# Fitting a nanobody to an OST-type HTH domain

How do you cover a greasy patch of protein when charged and polar groups run along its edges? This site offers aromatic rings and aliphatic side chains, mixed with acidic residues and a glycine-rich loop whose backbone invites hydrogen bonds. A binder has to bury the oily parts without stranding the polar ones.

Our target is a bacterial HTH OST-type domain-containing protein, possibly just one domain of it: MRKESIPVDLDIVNDIIKELFNKKDVIRTSDIIRQYCGGFYSNKGISAFRSFNAQFGKLLKRNEEFLGIHEVRAGVSEKDDLDHPTTTSEWEGSVS

We start from this nanobody: QVQLQESGGGLVQPGGSLRLSCAASGSISSIGSMGWYRQAPGKQREQVATILRSGTAYYADSVKGRFTISRDNAKNTVYLQMNSLKPEDTAVYYCNAFFRVGRRGFADSWGQGTQVTVSS

This is the structural model for those sequences.
Amino acid sequence: MRKESIPVDLDIVNDIIKELFNKKDVIRTSDIIRQYCGGFYSNKGISAFRSFNAQFGKLLKRNEEFLGIHEVRAGVSEKDDLDHPTTTSEWEGSVS
Amino acid sequence: QVQLQESGGGLVQPGGSLRLSCAASGSISSIGSMGWYRQAPGKQREQVATILRSGTAYYADSVKGRFTISRDNAKNTVYLQMNSLKPEDTAVYYCNAFFRVGRRGFADSWGQGTQVTVSS
């Protein structure tokens, strides 16, 4: 089992990513978080360095090779699950 | 805040079965994935099974086909049905869950653990 600073199983993250790519060519960090954690909420009032969303994004970036993804856009505007404005990153599958 | 309480551990002979339960309490409307981990003496804690809010389940290879994870969202409880138990399954079993923390994101919580001992 792969371990990270947040207790997220990368093998499960990898399976979520594969499932999302079955539906879309471009996937968002926010959608991965929704599947794993059951929701997506803005970081308002929390340091970006210490926020769960930022830590999750860093986990994806740090593990791009294992997960078979690469970041194609940052700072993409969207709303969280409480309809608050926020941003996320978008990813595509990596060509080998 | 979410508190987790495991139950259902015990002593069982090889080939036997046990069912573990983990009940979540507290601020439970926001619980996401839940799972079971185990730690044998002198070893690192390892993932056993994880279930997403959707019901999708994941298993370690060593328990596939013998263990089944399920959840009852109405009771905020996750279960681990353990069949065909082996001495190698002897460990303390811990429950883990992700849950929403205010507007600041998510955290996880761990239970105190329940001992499973498989011995003749």

Every structure and outcome here is computed, and none comes from a binding measurement. Residues are numbered sequentially along each chain, not by an antibody scheme.

At the outset, the binder's CDR1 hydrogen-bonds to target Y36, its CDR2 lies against target I12, D15 and I16, and its CDR3 reaches from target P7 across C37 and F52 to Y41. A script chooses the substitutions, making each mutant from the best design so far, which we call the incumbent.

## The patch around target Y36, C37 and F52

We begin with S33F, L52V and F98L in the binder, and computed binding goes down. In the incumbent, S33 hydrogen-bonds to the backbone of target Y36, L52 touches target I16, and F98 spreads over target P7, V8, Y36, C37 and F52. The mutant has no reliable pose, so we cannot tell which change does the harm.

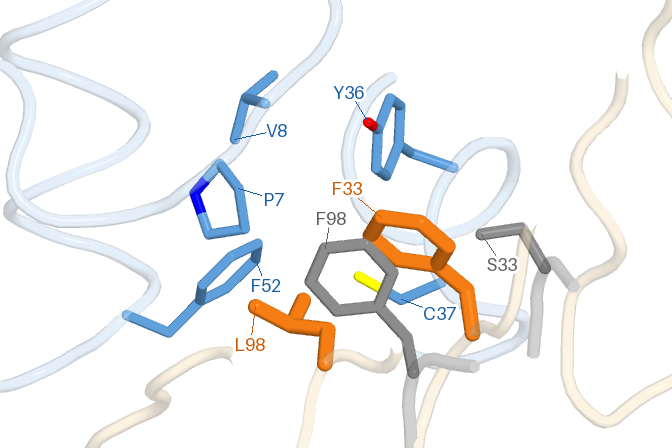
Binder F98L and S33F near target P7, V8, Y36, C37 and F52, with old side chains gray, new ones orange and target residues blue. Each close-up shows one of several predicted models, with close polar atoms joined by dashes; some don't hold up in repeat predictions, and the text doesn't count them.

Now take S33Y, F98V and F106W. Together they are predicted to boost binding greatly, and this mutant becomes the incumbent. The pose shifts: Y33 trades serine's hydrogen bonds for packing on target Y36 and C37, the smaller V98 keeps only C37 and F52, and binder L52 picks up Y36. W106 retains the contacts with target C37, G39, Y41 and F52 and adds a hydrogen bond to the G39 backbone, something a phenylalanine ring cannot offer. Perhaps shrinking position 98 makes room for its larger neighbours, but the credit belongs to the set.

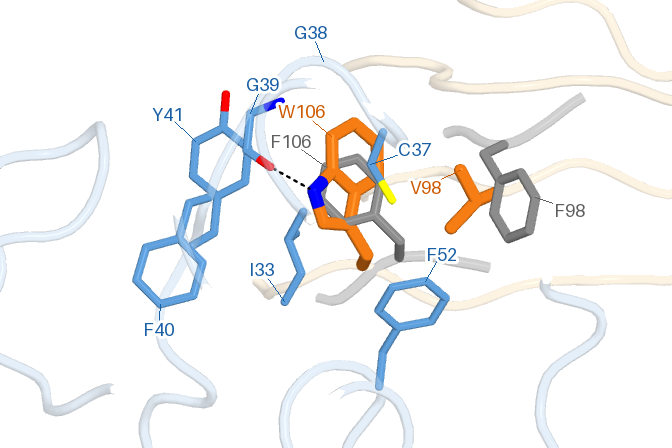
Binder F106W and F98V beside target C37, G39, Y41 and F52.

## The acidic edge

With Y58N alone, the binder is more likely to bind, by the model, so we carry it forward. Tyrosine lay on target I12 and D15; asparagine keeps I12 and hydrogen-bonds to target D9. Binder T50 gains contact with D9 and L52 with I12, while V98 lets go of target C37 and D108 loses its packing on P7. A short, neutral hydrogen-bond donor seems to let CDR2 settle against the acid.

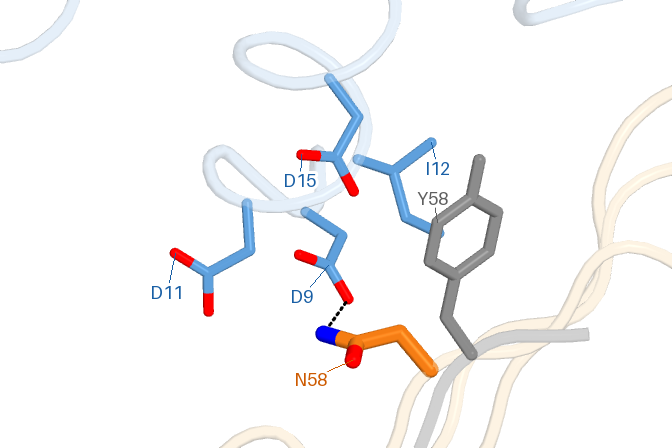
Binder Y58N among target D9, D11, I12 and D15.

## CDR1 and CDR3 across the central face

Y33D, R103K and R104K are predicted to weaken binding severely, and no dependable pose emerges. In the incumbent, Y33 now covers target Y36, C37 and F52, while R103 touches target L82 and R104 only grazes Y41 and N43. The lysines preserve charge, so the carboxylate on a hydrophobic patch is the natural suspect, though it is not isolated.

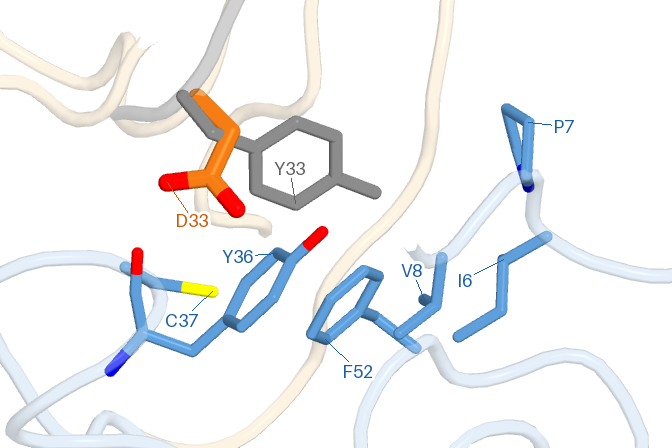
Binder Y33D, laid onto the earlier pose, near target Y36, C37 and F52.

What about G105H? Computed binding goes down sharply, and the model cannot place the binder with confidence. The glycine merely brushes target Y41, S42 and N43, so lost contacts explain little. CDR3 may need glycine's flexibility or small size here.

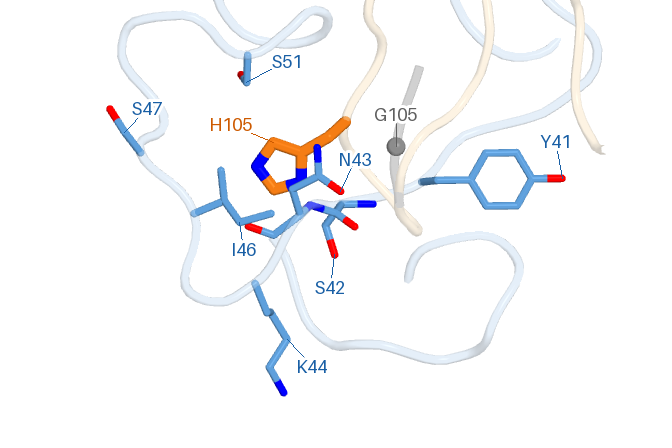
Binder G105H, laid onto the earlier pose, beside target Y41, S42 and N43.

Y33W is predicted to diminish binding. Tryptophan keeps tyrosine's contacts with target Y36, C37 and F52 and even extends to P7 and V8. The contacts do not explain the loss, although the larger ring may fit less comfortably. Touching more of the target is no guarantee of improvement.

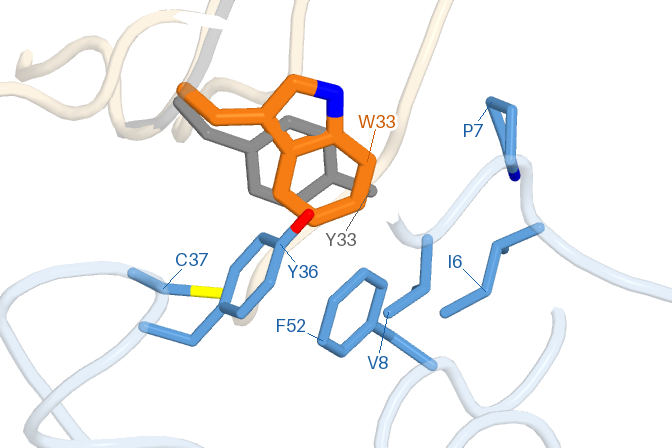
Binder Y33W against target P7, V8, Y36, C37 and F52.

Combine Y33M, R100L and G105W, and the mutant is far less likely to bind, by the model. It removes the ring from the central patch, replaces the arginine resting on target Y41, and puts bulk where glycine was. Without a credible pose, all remain suspects.

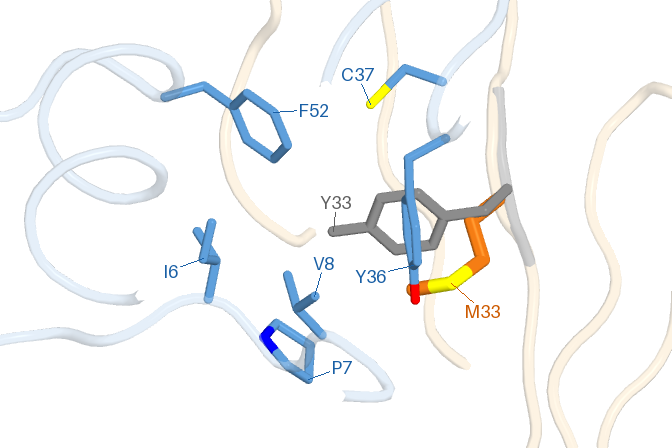
Binder Y33M, laid onto the earlier pose, near target Y36, C37 and F52.

## CDR2 beside target D9

For N58D, computed binding goes down steeply, leaving no trustworthy pose. Aspartate has almost the shape of asparagine, but it cannot donate the hydrogen bond to target D9, and it brings negative charge toward D9 and D11. With shape nearly constant, repulsion and the missing donor are the likely causes.

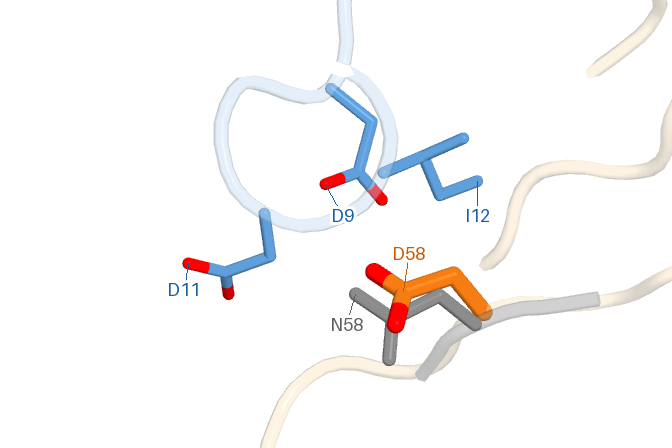
Binder N58D, laid onto the earlier pose, beside target D9, D11 and I12.

## The aromatic core and its rim

Y33P, V98Y and W106F together are predicted to diminish binding drastically, with no settled pose. Proline removes the ring covering target Y36 and C37, tyrosine adds bulk where valine meets target F52, and phenylalanine cannot hydrogen-bond to G39. Any of these could unsettle the core.

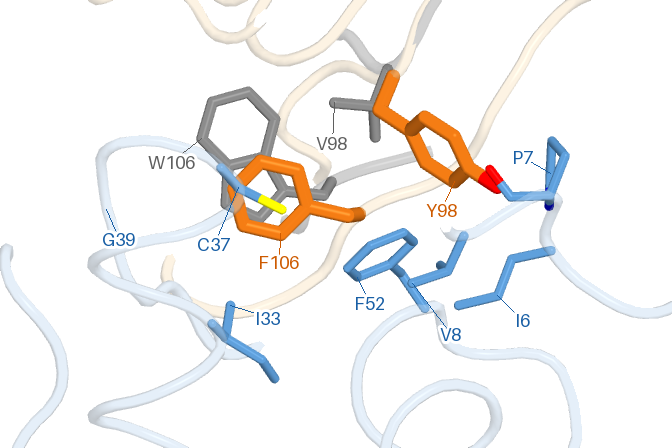
Binder W106F and V98Y, laid onto the earlier pose, near target C37, G39 and F52.

R53P makes the nanobody less likely to bind, by the model. The arginine has no consistent partner in the incumbent, whereas proline touches target Q35 in a different pose. Proline may reshape CDR2, or the positive charge may have helped; the contacts alone do not say.

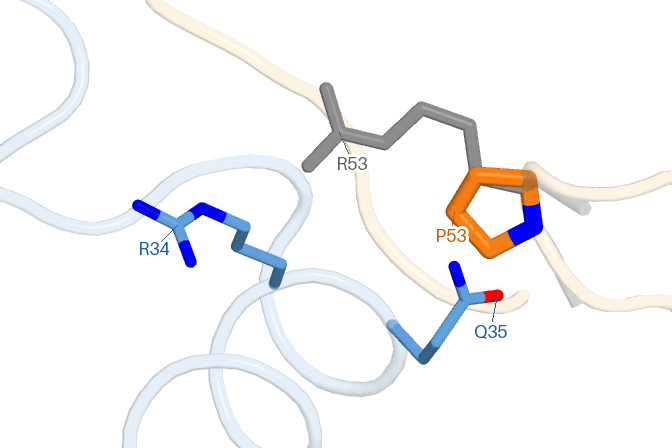
Binder R53P near target R34 and Q35, with the old binder laid onto the new pose.

Next come Y33H, R53F and G105A, which are predicted to weaken binding greatly. The pose shifts. H33 packs on target I12 and Y36 and hydrogen-bonds to the Y36 backbone, but leaves C37 and F52. F53 meets target Q35, and A105 has no lasting contact. Binder S30, L52 and S54 gain contacts with target G38, I16 and E19 respectively, while framework Y37 and Q47 lose their hold on target P7 and D9. The trade appears to be a poor one.

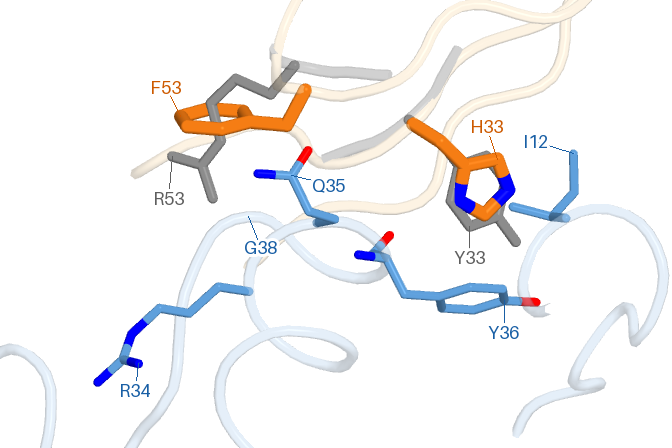
Binder Y33H and R53F near target I12, Q35 and Y36, with the old binder laid onto the new pose.

With G105Y, computed binding goes down. Tyrosine reaches target I46, where glycine only skimmed Y41, S42 and N43. As with histidine, the cost may lie in the loop's own shape, and the new contact apparently does not repay it.

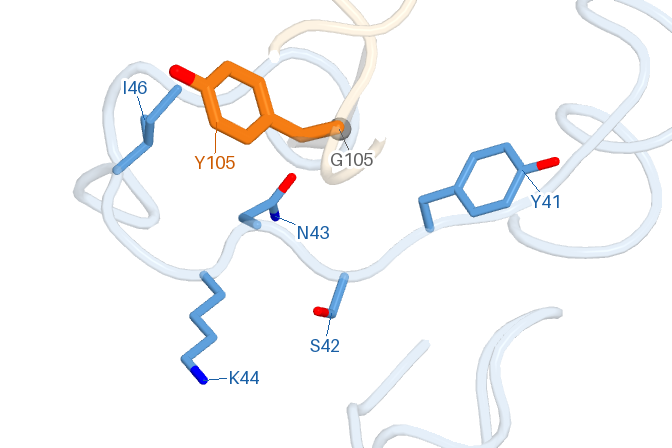
Binder G105Y beside target Y41, S42, N43 and I46.

## The target helix carrying I12 and D15

L52M, N58K and D108E leave the binder much less likely to bind, by the model, and in a different pose. M52 moves from target I12 and Y36 to D15, I16 and E19. K58 gives up target D9 and I12 for a salt bridge with D15. Position 108 goes from grazing target I6 and P7 to grazing K3. An attractive charge pair does not seem to make up for leaving the earlier arrangement.

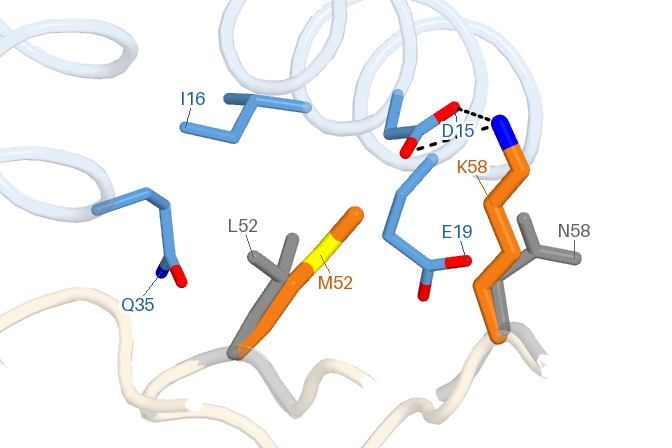
Binder L52M and N58K near target D15, I16 and E19, with the old binder laid onto the new pose.

## The glycine-rich loop and neighbouring patch

On its own, W106F is predicted to weaken binding. The pose changes, and phenylalanine lies on target I6, P7, V8, Y36, C37 and F52, losing Y41 and the hydrogen bond to G39. This isolates position 106 and suggests that the indole both covers surface and fixes CDR3 against the target's loop.

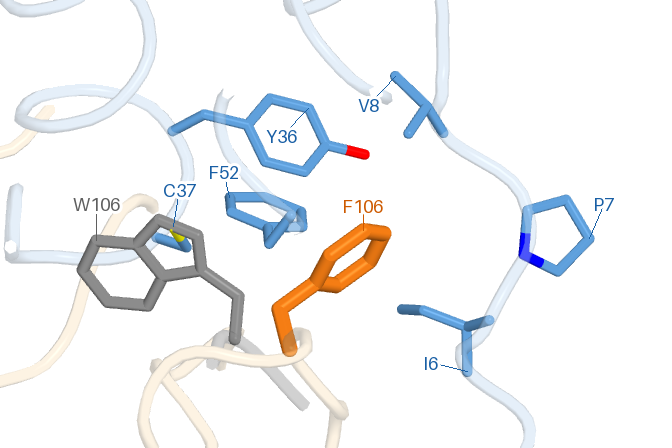
Binder W106F near target P7, Y36, C37 and F52, with the old binder laid onto the new pose.

Put in Y33K, and computed binding goes down a long way, with no convincing pose. A flexible, charged chain replaces the ring on target Y36, C37 and F52. The patch probably offers too little to compensate for burying that charge.

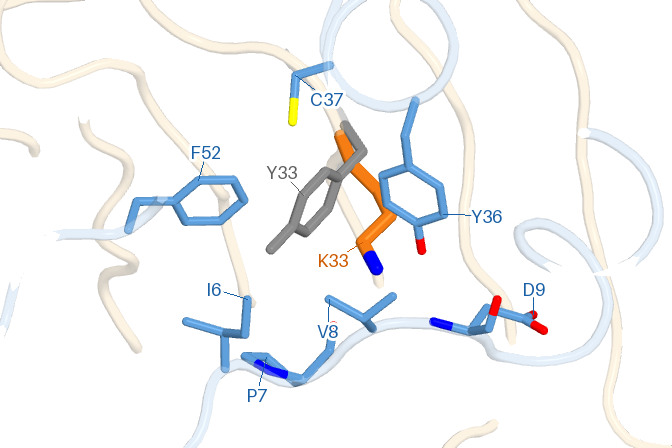
Binder Y33K, laid onto the earlier pose, near target Y36, C37 and F52.

G32R, R104Y and D108N are predicted to diminish binding heavily, and the pose becomes uncertain. The original residues only brush the target: G32 at C37, R104 at Y41 and N43, and D108 at I6 and P7. Such light contacts do not account for the result; altered loop shape or charge might.

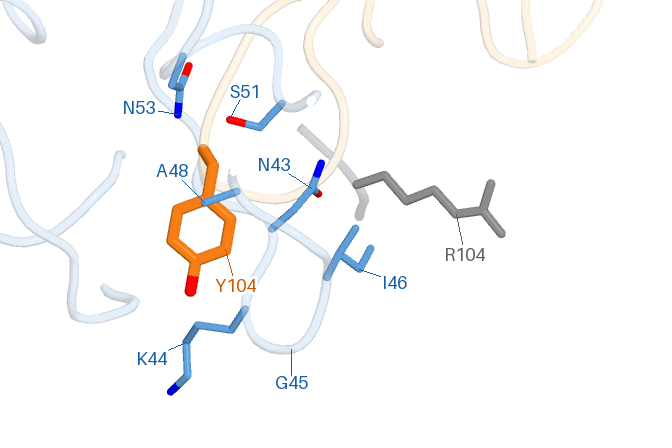
Binder R104Y, laid onto the earlier pose, near target N43, K44 and I46.

## Aliphatic contacts with target I12 and F52

With L52G, V98M and R104V, the design is far less likely to bind, by the model, and has no well-defined pose. Glycine removes the side chain bridging target I12 and Y36, methionine lengthens the one facing target F52, and valine drops a peripheral charge. A cavity or crowding is plausible, but we cannot separate them.

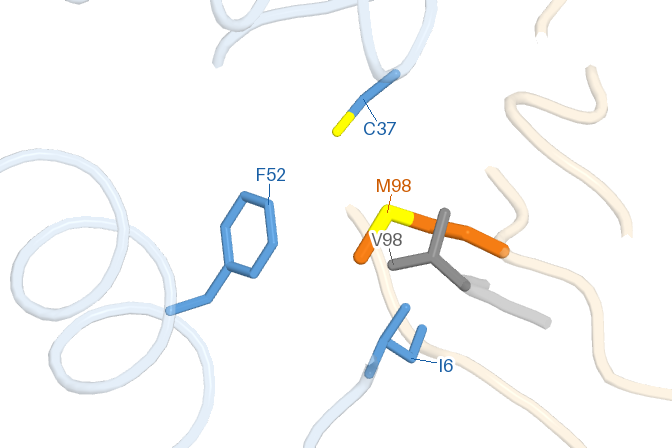
Binder V98M beside target I6, C37 and F52.

L52I is predicted to weaken binding. Isoleucine touches target I12 and Y36 just as leucine does, and binder N58 even gains a hydrogen bond to target D11. The contacts leave this unexplained, though branching closer to the backbone may alter the fit.

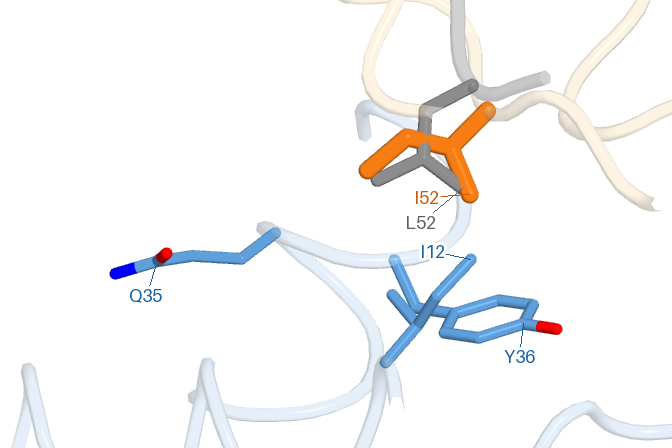
Binder L52I near target I12, Q35 and Y36.

## What this target wants

The best design overall carries S33Y, Y58N, F98V and F106W: QVQLQESGGGLVQPGGSLRLSCAASGSISSIGYMGWYRQAPGKQREQVATILRSGTANYADSVKGRFTISRDNAKNTVYLQMNSLKPEDTAVYYCNAVFRVGRRGWADSWGQGTQVTVSS

Its computed binding is far above that of the start, although the modelled interface is only moderately confident.

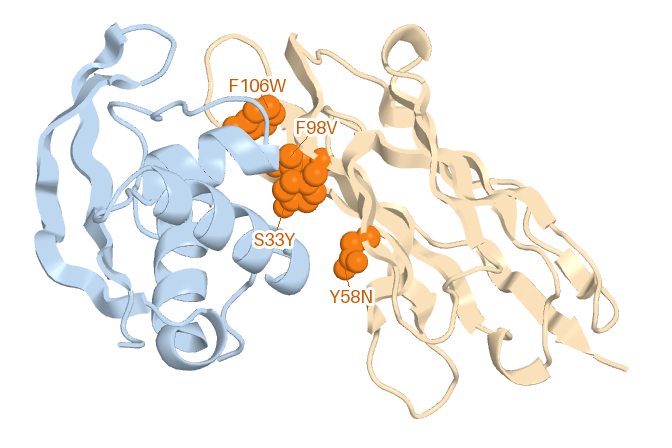
The final complex, with the target pale blue, the binder pale orange and side chains that differ from the start as orange spheres.

The predictions favor an aromatic core on the binder: tyrosine at 33 over target Y36, C37 and F52, and tryptophan at 106, which also hydrogen-bonds to the target's G39 backbone. A compact valine at 98 accompanies them, though it is never tested alone. In CDR2, they favor leucine at 52 against target I12 and Y36, and a neutral asparagine donor at 58 facing target D9.

Around that core, binder Y37, N96 and W110 meet target P7, Q47 and T50 meet D9, and R100 and R103 rest on Y41 and L82. These are modelled supports whose individual worth is untested.

The predictions argue against lysine or the bulkier tryptophan at binder position 33, an acid at 58, proline at 53, and giving up glycine at 105. Even close relatives, isoleucine at 52 and phenylalanine at 106, are predicted to weaken binding, so this surface appears to ask for particular shapes as well as hydrophobic ones.